Side-chain choices for a minibinder against a RelE/ParE family toxin

A surface that mixes carboxylates with hydrophobic side chains poses an awkward chemical problem, because the first are costly to take out of water while the second favor burial. Such a site was examined on a type II toxin-antitoxin system RelE/ParE family toxin from Lachnospiraceae, using an 86-residue helical minibinder. Nothing was measured in a laboratory: all structures and outcomes were computed.

Target sequence: MITYDIDYSPQAIRDMDDIFDDVLLVSCDLDITHRYLDDLQDKIESMSKHPKTGTPLYYEELFTGYYSVRFKEYLAFYRLEGTMMYVDRVLQRKRDYMSILFGHVKDEDKPF

Starting binder sequence: QNILEEVEETLQELLEEILEAPISPADRQLALNKLEVGAQHLADLVEENPGVSIDDPKFVREMRKLLKVVIILLKRAIRRFAENNQ

In silico complex, binder last:
């Protein structure tokens, strides 16, 4: 059995730190917040044994190379290279994550 | 001093810490945004308690709890950003 090693991008780490801060503001409880982030990370890392069971992300029917896994209102987006799972972003489901991930949105469509 | 003055003084101290921190301009803007969000939560708590005495123990306790949370998240952000700016 091959377990993929996981590498979090600098931006994914920043995304998770932002999630920590958001949850802390809402819960006002450090223990609840730590548990929430631990559960989020556990969900992401649960994919390491079966990484292709994540939801594949398509753009106009073309596989983008990204898979996603959901925890509550968040999606973690990862790509597979060799035996590595690269987690690039962890974003709210409601955000325009296609624009965020691909950076190929027309300039007039990009958020400033 | 009263709780509102304590909040204002604390937010000013956090602002100064952000402006003086050894962090990139982009990270400084992110920290300022976090401070603004935190300050808005504190302002919302005041608005949610119209007519409540500024010295009301429950109000003071809730304001201090939220202020502590804002302090924690800003200190976390500044530390992380400073470590990345090596």
């Amino acid at each position: 059995m091959i377990t993929y090693d996981i590498d979090y991008s600098p931006q994914a780490i920043r995304d998770m730190d932002d999630i920590f801060d958001d949850v802390l503001l809402v819960s006002c409880d450090l223990d609840i917040t730590h548990r929430y982030l631990d559960d989020l990370q556990d969900k992401i890392e649960s994919m390491s044994k079966h990484p292709k069971t994540g939801t594949p992300l398509y753009y106009e029917e073309l596989f983008t190379g990204y898979y996603s896994v959901r925890f509550k209102e968040y999606l973690a987006f990862y790509r597979l290279e060799g035996t590595m799972m690269y987690v690039d972003r962890v974003l709210q489901r409601k955000r325009d994550y296609m624009s965020i991930l691909f950076g190929h949105v027309k300039d007039e469509d990009k958020p400033f | 001093q009263n709780i509102l003055e304590e909040v204002e003084e604390t937010l000013q101290e956090l602002l100064e810490e952000i402006l003086e921190a050894p962090i990139s301009p982009a990270d400084r803007q992110l920290a300022l945004n976090k401070l603004e969000v935190g300050a808005q939560h504190l302002a919302d708590l005041v608005e949610e308690n119209p007519g409540v005495s500024i010295d009301d123990p429950k109000f003071v306790r809730e304001m201090r709890k939220l202020l502590k949370v804002v302090i924690i998240l800003l200190k976390r952000a500044i530390r992380r950003f400073a470590e990345n700016n090596q």

Each mutation was made in the working design, meaning the best binder so far, and judged against it.

The first design carried p.Ile72Gln in helix 3. The starting binder had no reliable placement on the target, so the isoleucine's partners were unknown. According to the prediction, the mutation made the binder worse at holding the target. The variant could not be placed either, leaving no contacts to explain this.

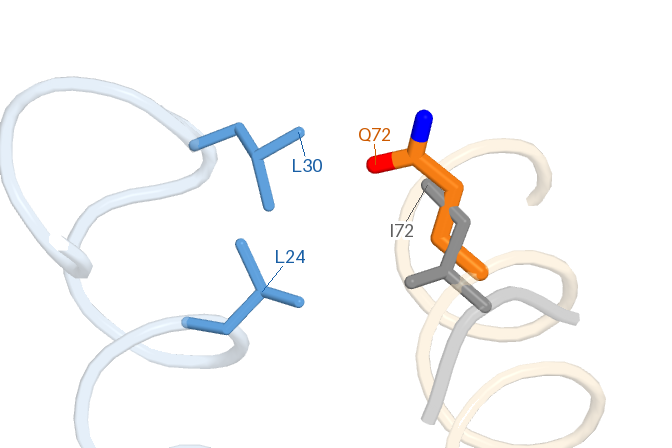
The p.Ile72Gln mutation near target Leu24 and Leu30, with the old side chain gray, the new one orange and target residues blue. Throughout, dashed lines are the polar contacts of just the one model drawn; some don't hold up in repeat predictions, and the text doesn't count them.

With p.Arg76Lys, another helix 3 residue with unknown partners was changed. The modelled hold on the target was weaker. The charge was preserved, but the placement stayed uncertain and offered no explanation.

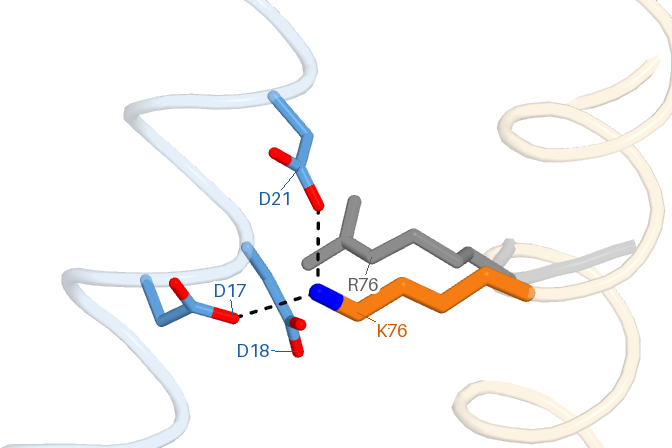
The p.Arg76Lys mutation near target Asp17, Asp18 and Asp21, with the old binder laid onto the new pose.

The mutation p.Val69Ala shortened a helix 3 side chain, likewise without assignable contacts. Relative to the working design, it was predicted to bind far better, and it was carried forward. The binder now adopted a definite pose, its Ala69 resting against target Leu24 and Cys28. A lone methyl group probably let the helix approach closely.

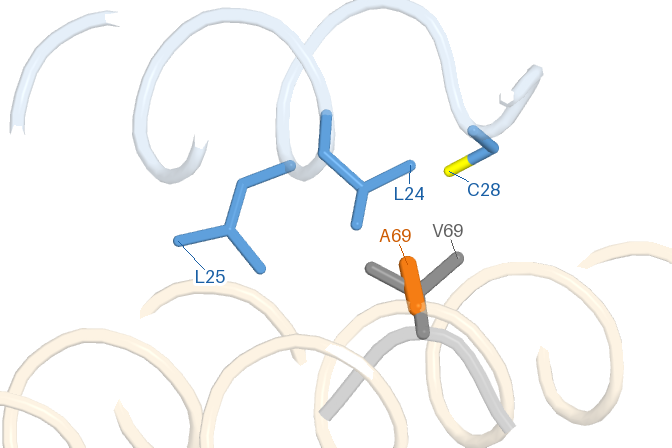
The p.Val69Ala mutation near target Leu24, Leu25 and Cys28.

Next, p.Ala69Met replaced that methyl beside target Leu24 and Cys28. The variant was expected to bind more weakly. Methionine only grazed target Leu24, Leu25 and Cys28, and the binder shifted, its Lys34 trading salt bridges with target Asp18 and Asp21 for a pairing with Asp22. The longer side chain apparently lacked room.

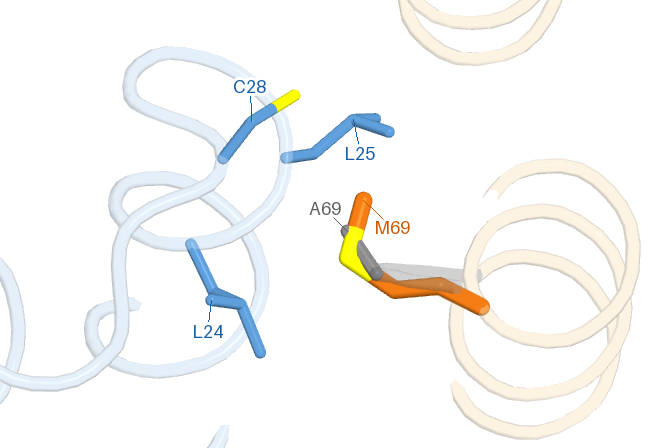
The p.Ala69Met mutation near target Leu24, Leu25 and Cys28.

In p.Ile72Leu, the isoleucine lying against target Leu24 and Leu30 became its isomer. The prediction left the binder about as good at holding the target, and isoleucine stayed. Leucine kept the same partners, suggesting that either hydrophobic shape suited them, although binder Arg76 lost its salt bridge to target Asp21.

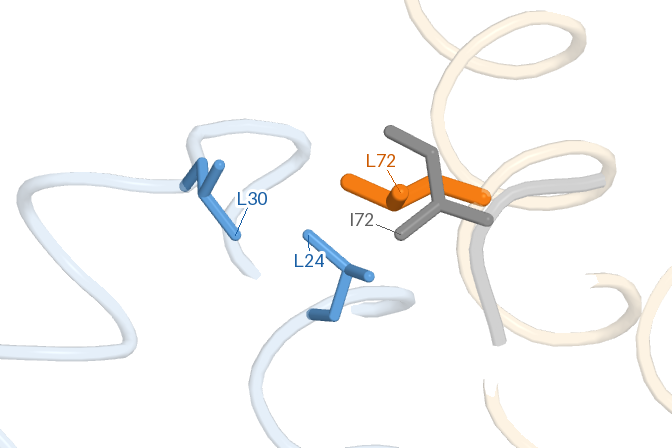
The p.Ile72Leu mutation near target Leu24 and Leu30.

On helix 2, p.Asp27Gln replaced an aspartate that formed a salt bridge with target Arg14. The computed hold was weaker. Glutamine merely brushed target Phe112, so the missing charge pair was the likely cost.

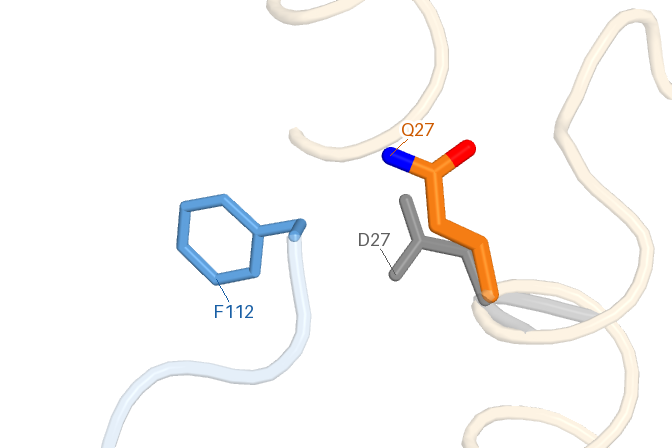
The p.Asp27Gln mutation near target Phe112, with the old binder laid onto the new pose.

Further along helix 2, p.Gly38Val changed a glycine in faint contact with target Leu25. This design was predicted to bind far worse, and no dependable pose remained. The absence of a side chain had probably left space for the target's leucine.

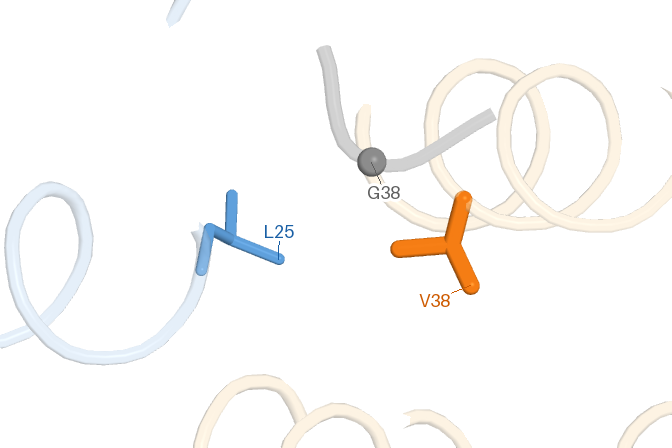
The p.Gly38Val mutation near target Leu25.

On helix 1, p.Val7Phe enlarged a residue with no consistent target contact. The variant was expected to bind about as tightly, and it was not kept. Phenylalanine found no lasting partner either, presumably because the position lay away from the interface.

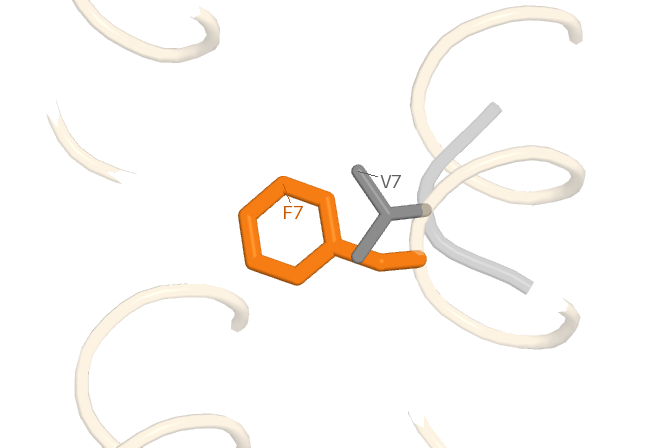
The p.Val7Phe mutation, with no target residue close enough to draw.

Back on helix 3, p.Leu73His replaced a leucine nestled against target Asp21 and Leu25. According to the prediction, the binder became far worse at holding the target. It could no longer be placed reliably, perhaps because a polar, rigid ring fitted poorly beside the target's leucine.

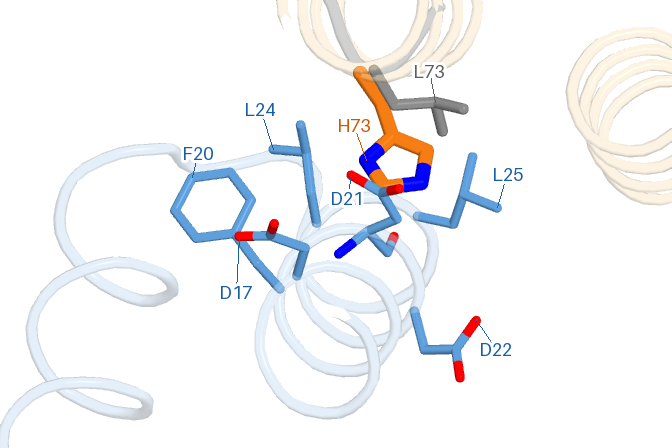
The p.Leu73His variant laid onto the earlier pose, near target residues including Asp21, Leu24 and Leu25.

The mutation p.Ile72Arg put a charge where isoleucine met target Leu24 and Leu30. The modelled hold was far weaker, with no trustworthy pose. Together with the glutamine and leucine results, this suggested that the position needed a nonpolar side chain.

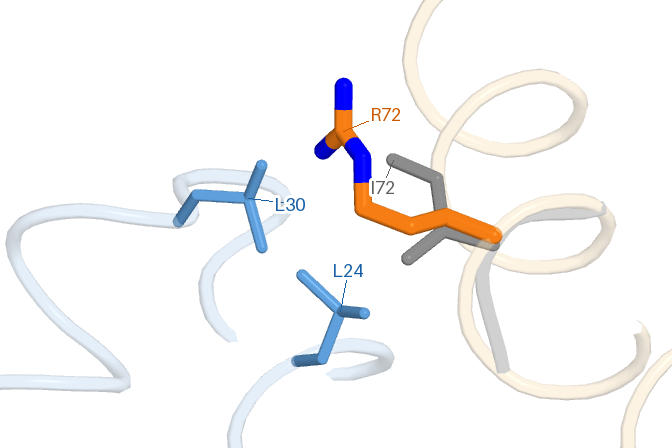
The p.Ile72Arg variant laid onto the earlier pose, near target Leu24 and Leu30.

In p.Arg76Val, the original arginine formed salt bridges with target Asp17 and Asp21 and leaned on Phe20. The variant was predicted to bind far worse. Valine made no persistent target contact, and binder Lys34 lost its bridge to target Asp18. Since lysine had also fared worse in the starting design, arginine's reach and broad guanidinium group probably mattered along with its charge.

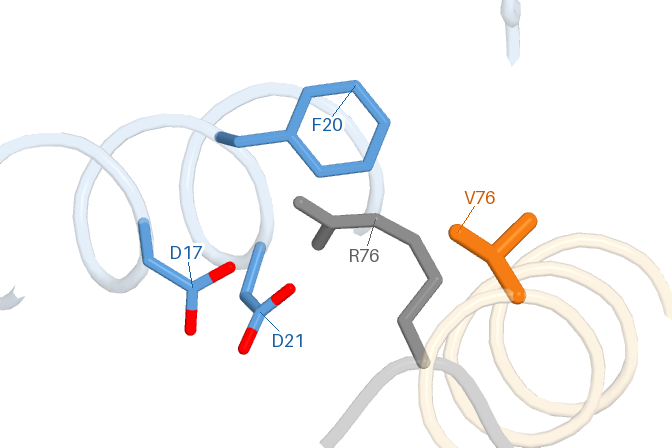
The p.Arg76Val mutation near target Asp17, Phe20 and Asp21.

Late in helix 3, p.Phe81Asp replaced a ring that only skimmed target Arg14. Far weaker binding was expected, and the pose became uncertain. So faint a contact did not explain the loss, though an added carboxylate might have been unwelcome near an acidic site.

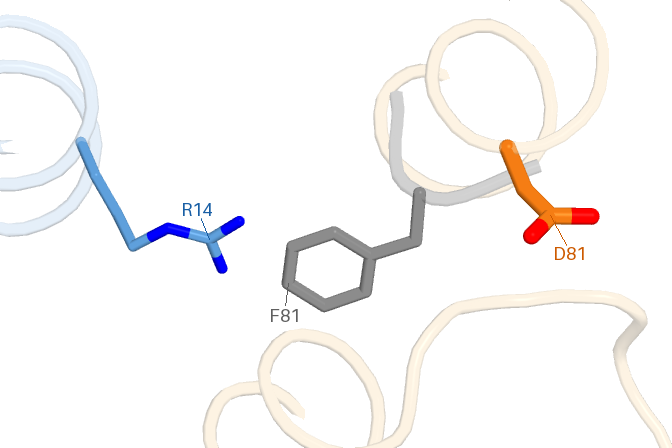
The p.Phe81Asp variant laid onto the earlier pose, near target Arg14.

The mutation p.Leu74Val trimmed a helix 3 residue with no regular target partner. The prediction made the binder better at holding the target, and this became the working design. Valine had no regular partner either, so contacts did not account for the gain. Altered packing within the binder was one possibility.

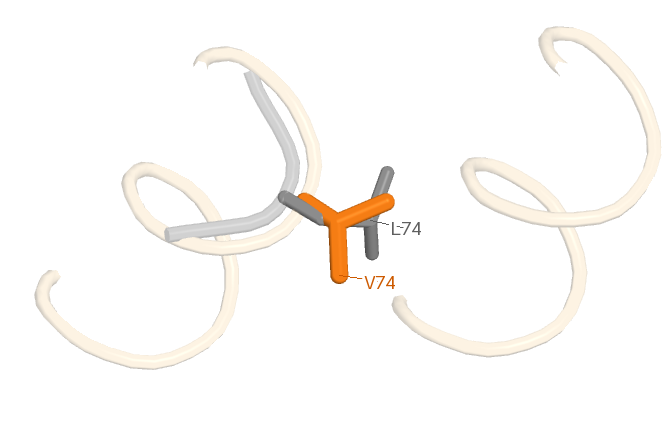
The p.Leu74Val mutation, with no target residue close enough to draw.

On helix 2, p.Lys34His replaced the lysine that bridged to target Asp18 and Asp21. The computed hold was far weaker. Histidine settled against target Leu25 and the binder moved, separating its Ala69 from target Leu24. A shorter, mostly neutral ring probably could not serve the aspartates, and a new salt bridge from binder Lys65 to target Asp31 did not compensate.

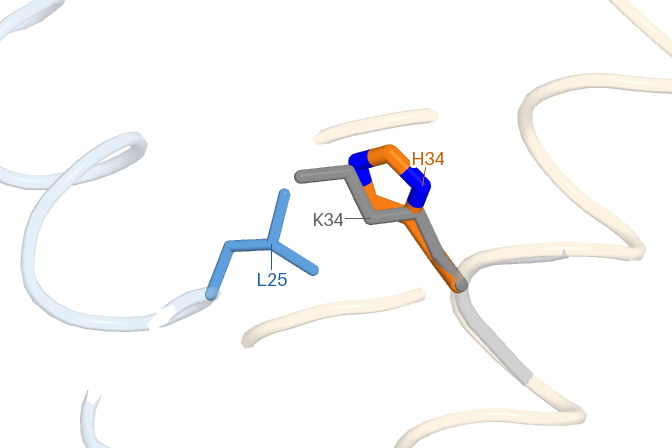
The p.Lys34His mutation near target Leu25, with the old binder laid onto the new pose.

With p.Leu66Tyr, a helix 3 leucine touching target Cys28 became aromatic. Relative to the working design, it was predicted to bind far worse. Tyrosine still touched that cysteine, and binder Asp27 regained a bridge to target Arg14, so the contacts left the result unexplained.

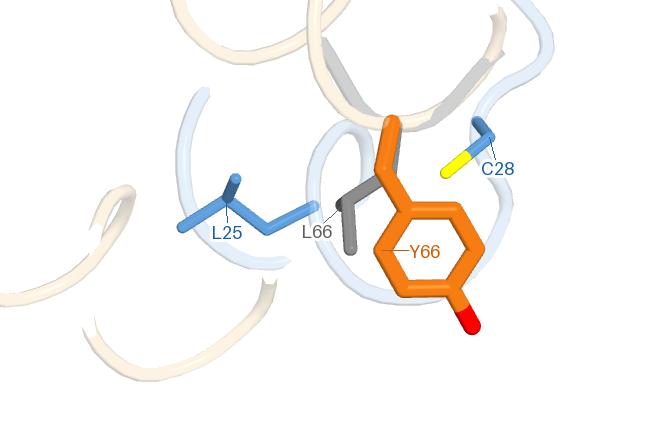
The p.Leu66Tyr mutation near target Leu25 and Cys28.

The mutation p.Leu73Val shortened the side chain against target Asp21 and Leu25. The variant was expected to bind more tightly, and it was carried forward. Valine retained those partners, while binder Leu66 now reached target Leu25. A smaller residue that, unlike histidine, remained nonpolar may have seated the helix better.

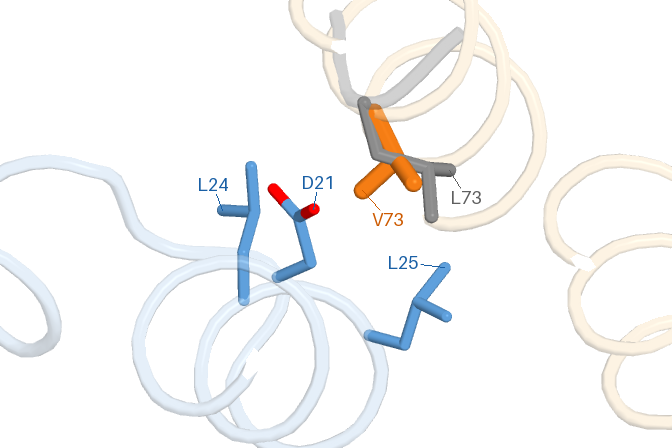
The p.Leu73Val mutation near target Asp21, Leu24 and Leu25.

In p.Gly38Tyr, a ring was added where glycine lightly met target Leu25. According to the prediction, the binder held the target far less well. Tyrosine lay against that leucine, but binder His41 and Leu66 lost contact with it, and binder Lys34 lost its bridge to target Asp21. As with valine here, crowding seemed likely.

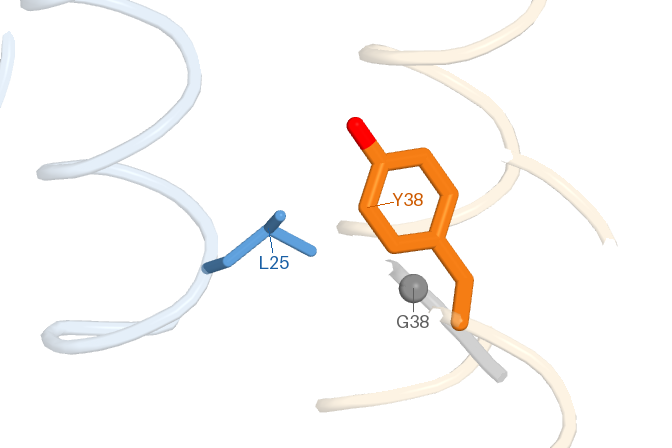
The p.Gly38Tyr mutation near target Leu25.

The mutation p.Ala69Val restored the starting residue where alanine met target Leu24 and Cys28. The modelled hold was far weaker. Valine touched those residues and target Leu25, but binder Leu66 came away from target Leu25 and Cys28, and binder Ile72 from target Leu30. Branching next to the backbone probably propped the helix off the surface, and may have been harder to accommodate than flexible methionine.

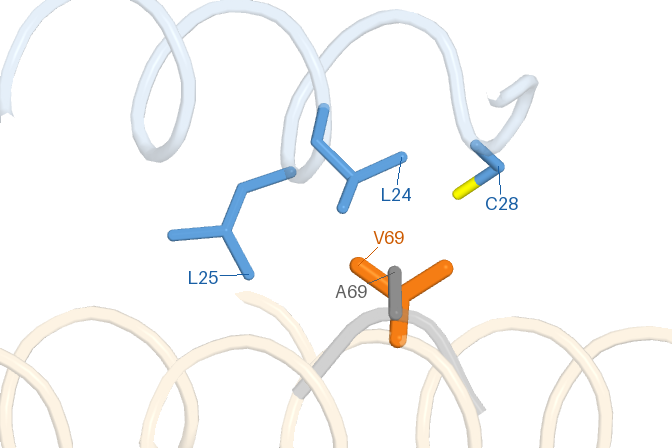
The p.Ala69Val mutation near target Leu24, Leu25 and Cys28.

The best design overall combined p.Val69Ala, p.Leu73Val and p.Leu74Val. It had a confidently modelled interface and was predicted to bind far better than the start.

Final binder sequence: QNILEEVEETLQELLEEILEAPISPADRQLALNKLEVGAQHLADLVEENPGVSIDDPKFVREMRKLLKAVIIVVKRAIRRFAENNQ

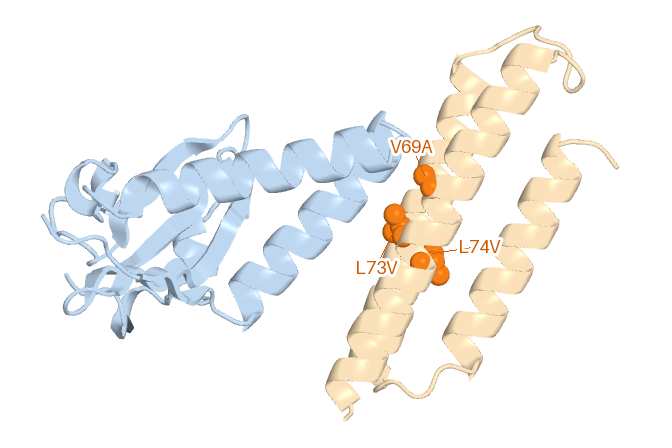
The final complex, with the target pale blue, the binder pale orange and side chains that differ from the start as orange spheres.

The predictions favored a close-fitting hydrophobic face beside long, positively charged side chains. On the hydrophobic side, binder Leu66, Ala69, Ile72 and Val73 covered target Leu24, Leu25, Cys28 and Leu30, supported by binder His41 and Lys65. Binder position 69 did best with alanine, 73 with compact valine, and 72 with either isoleucine or leucine. On the acidic side, binder Lys34 paired with target Asp18 and Asp21, and binder Arg76 and Arg80 with target Asp17 and Asp21. The predictions also favored Asp27, Val74 and Phe81 in the binder, although none was among the final interface contacts. They argued against added bulk at binder positions 38, 66 and 69, polar or charged residues at 72 and 73, and shorter replacements for Lys34 or Arg76.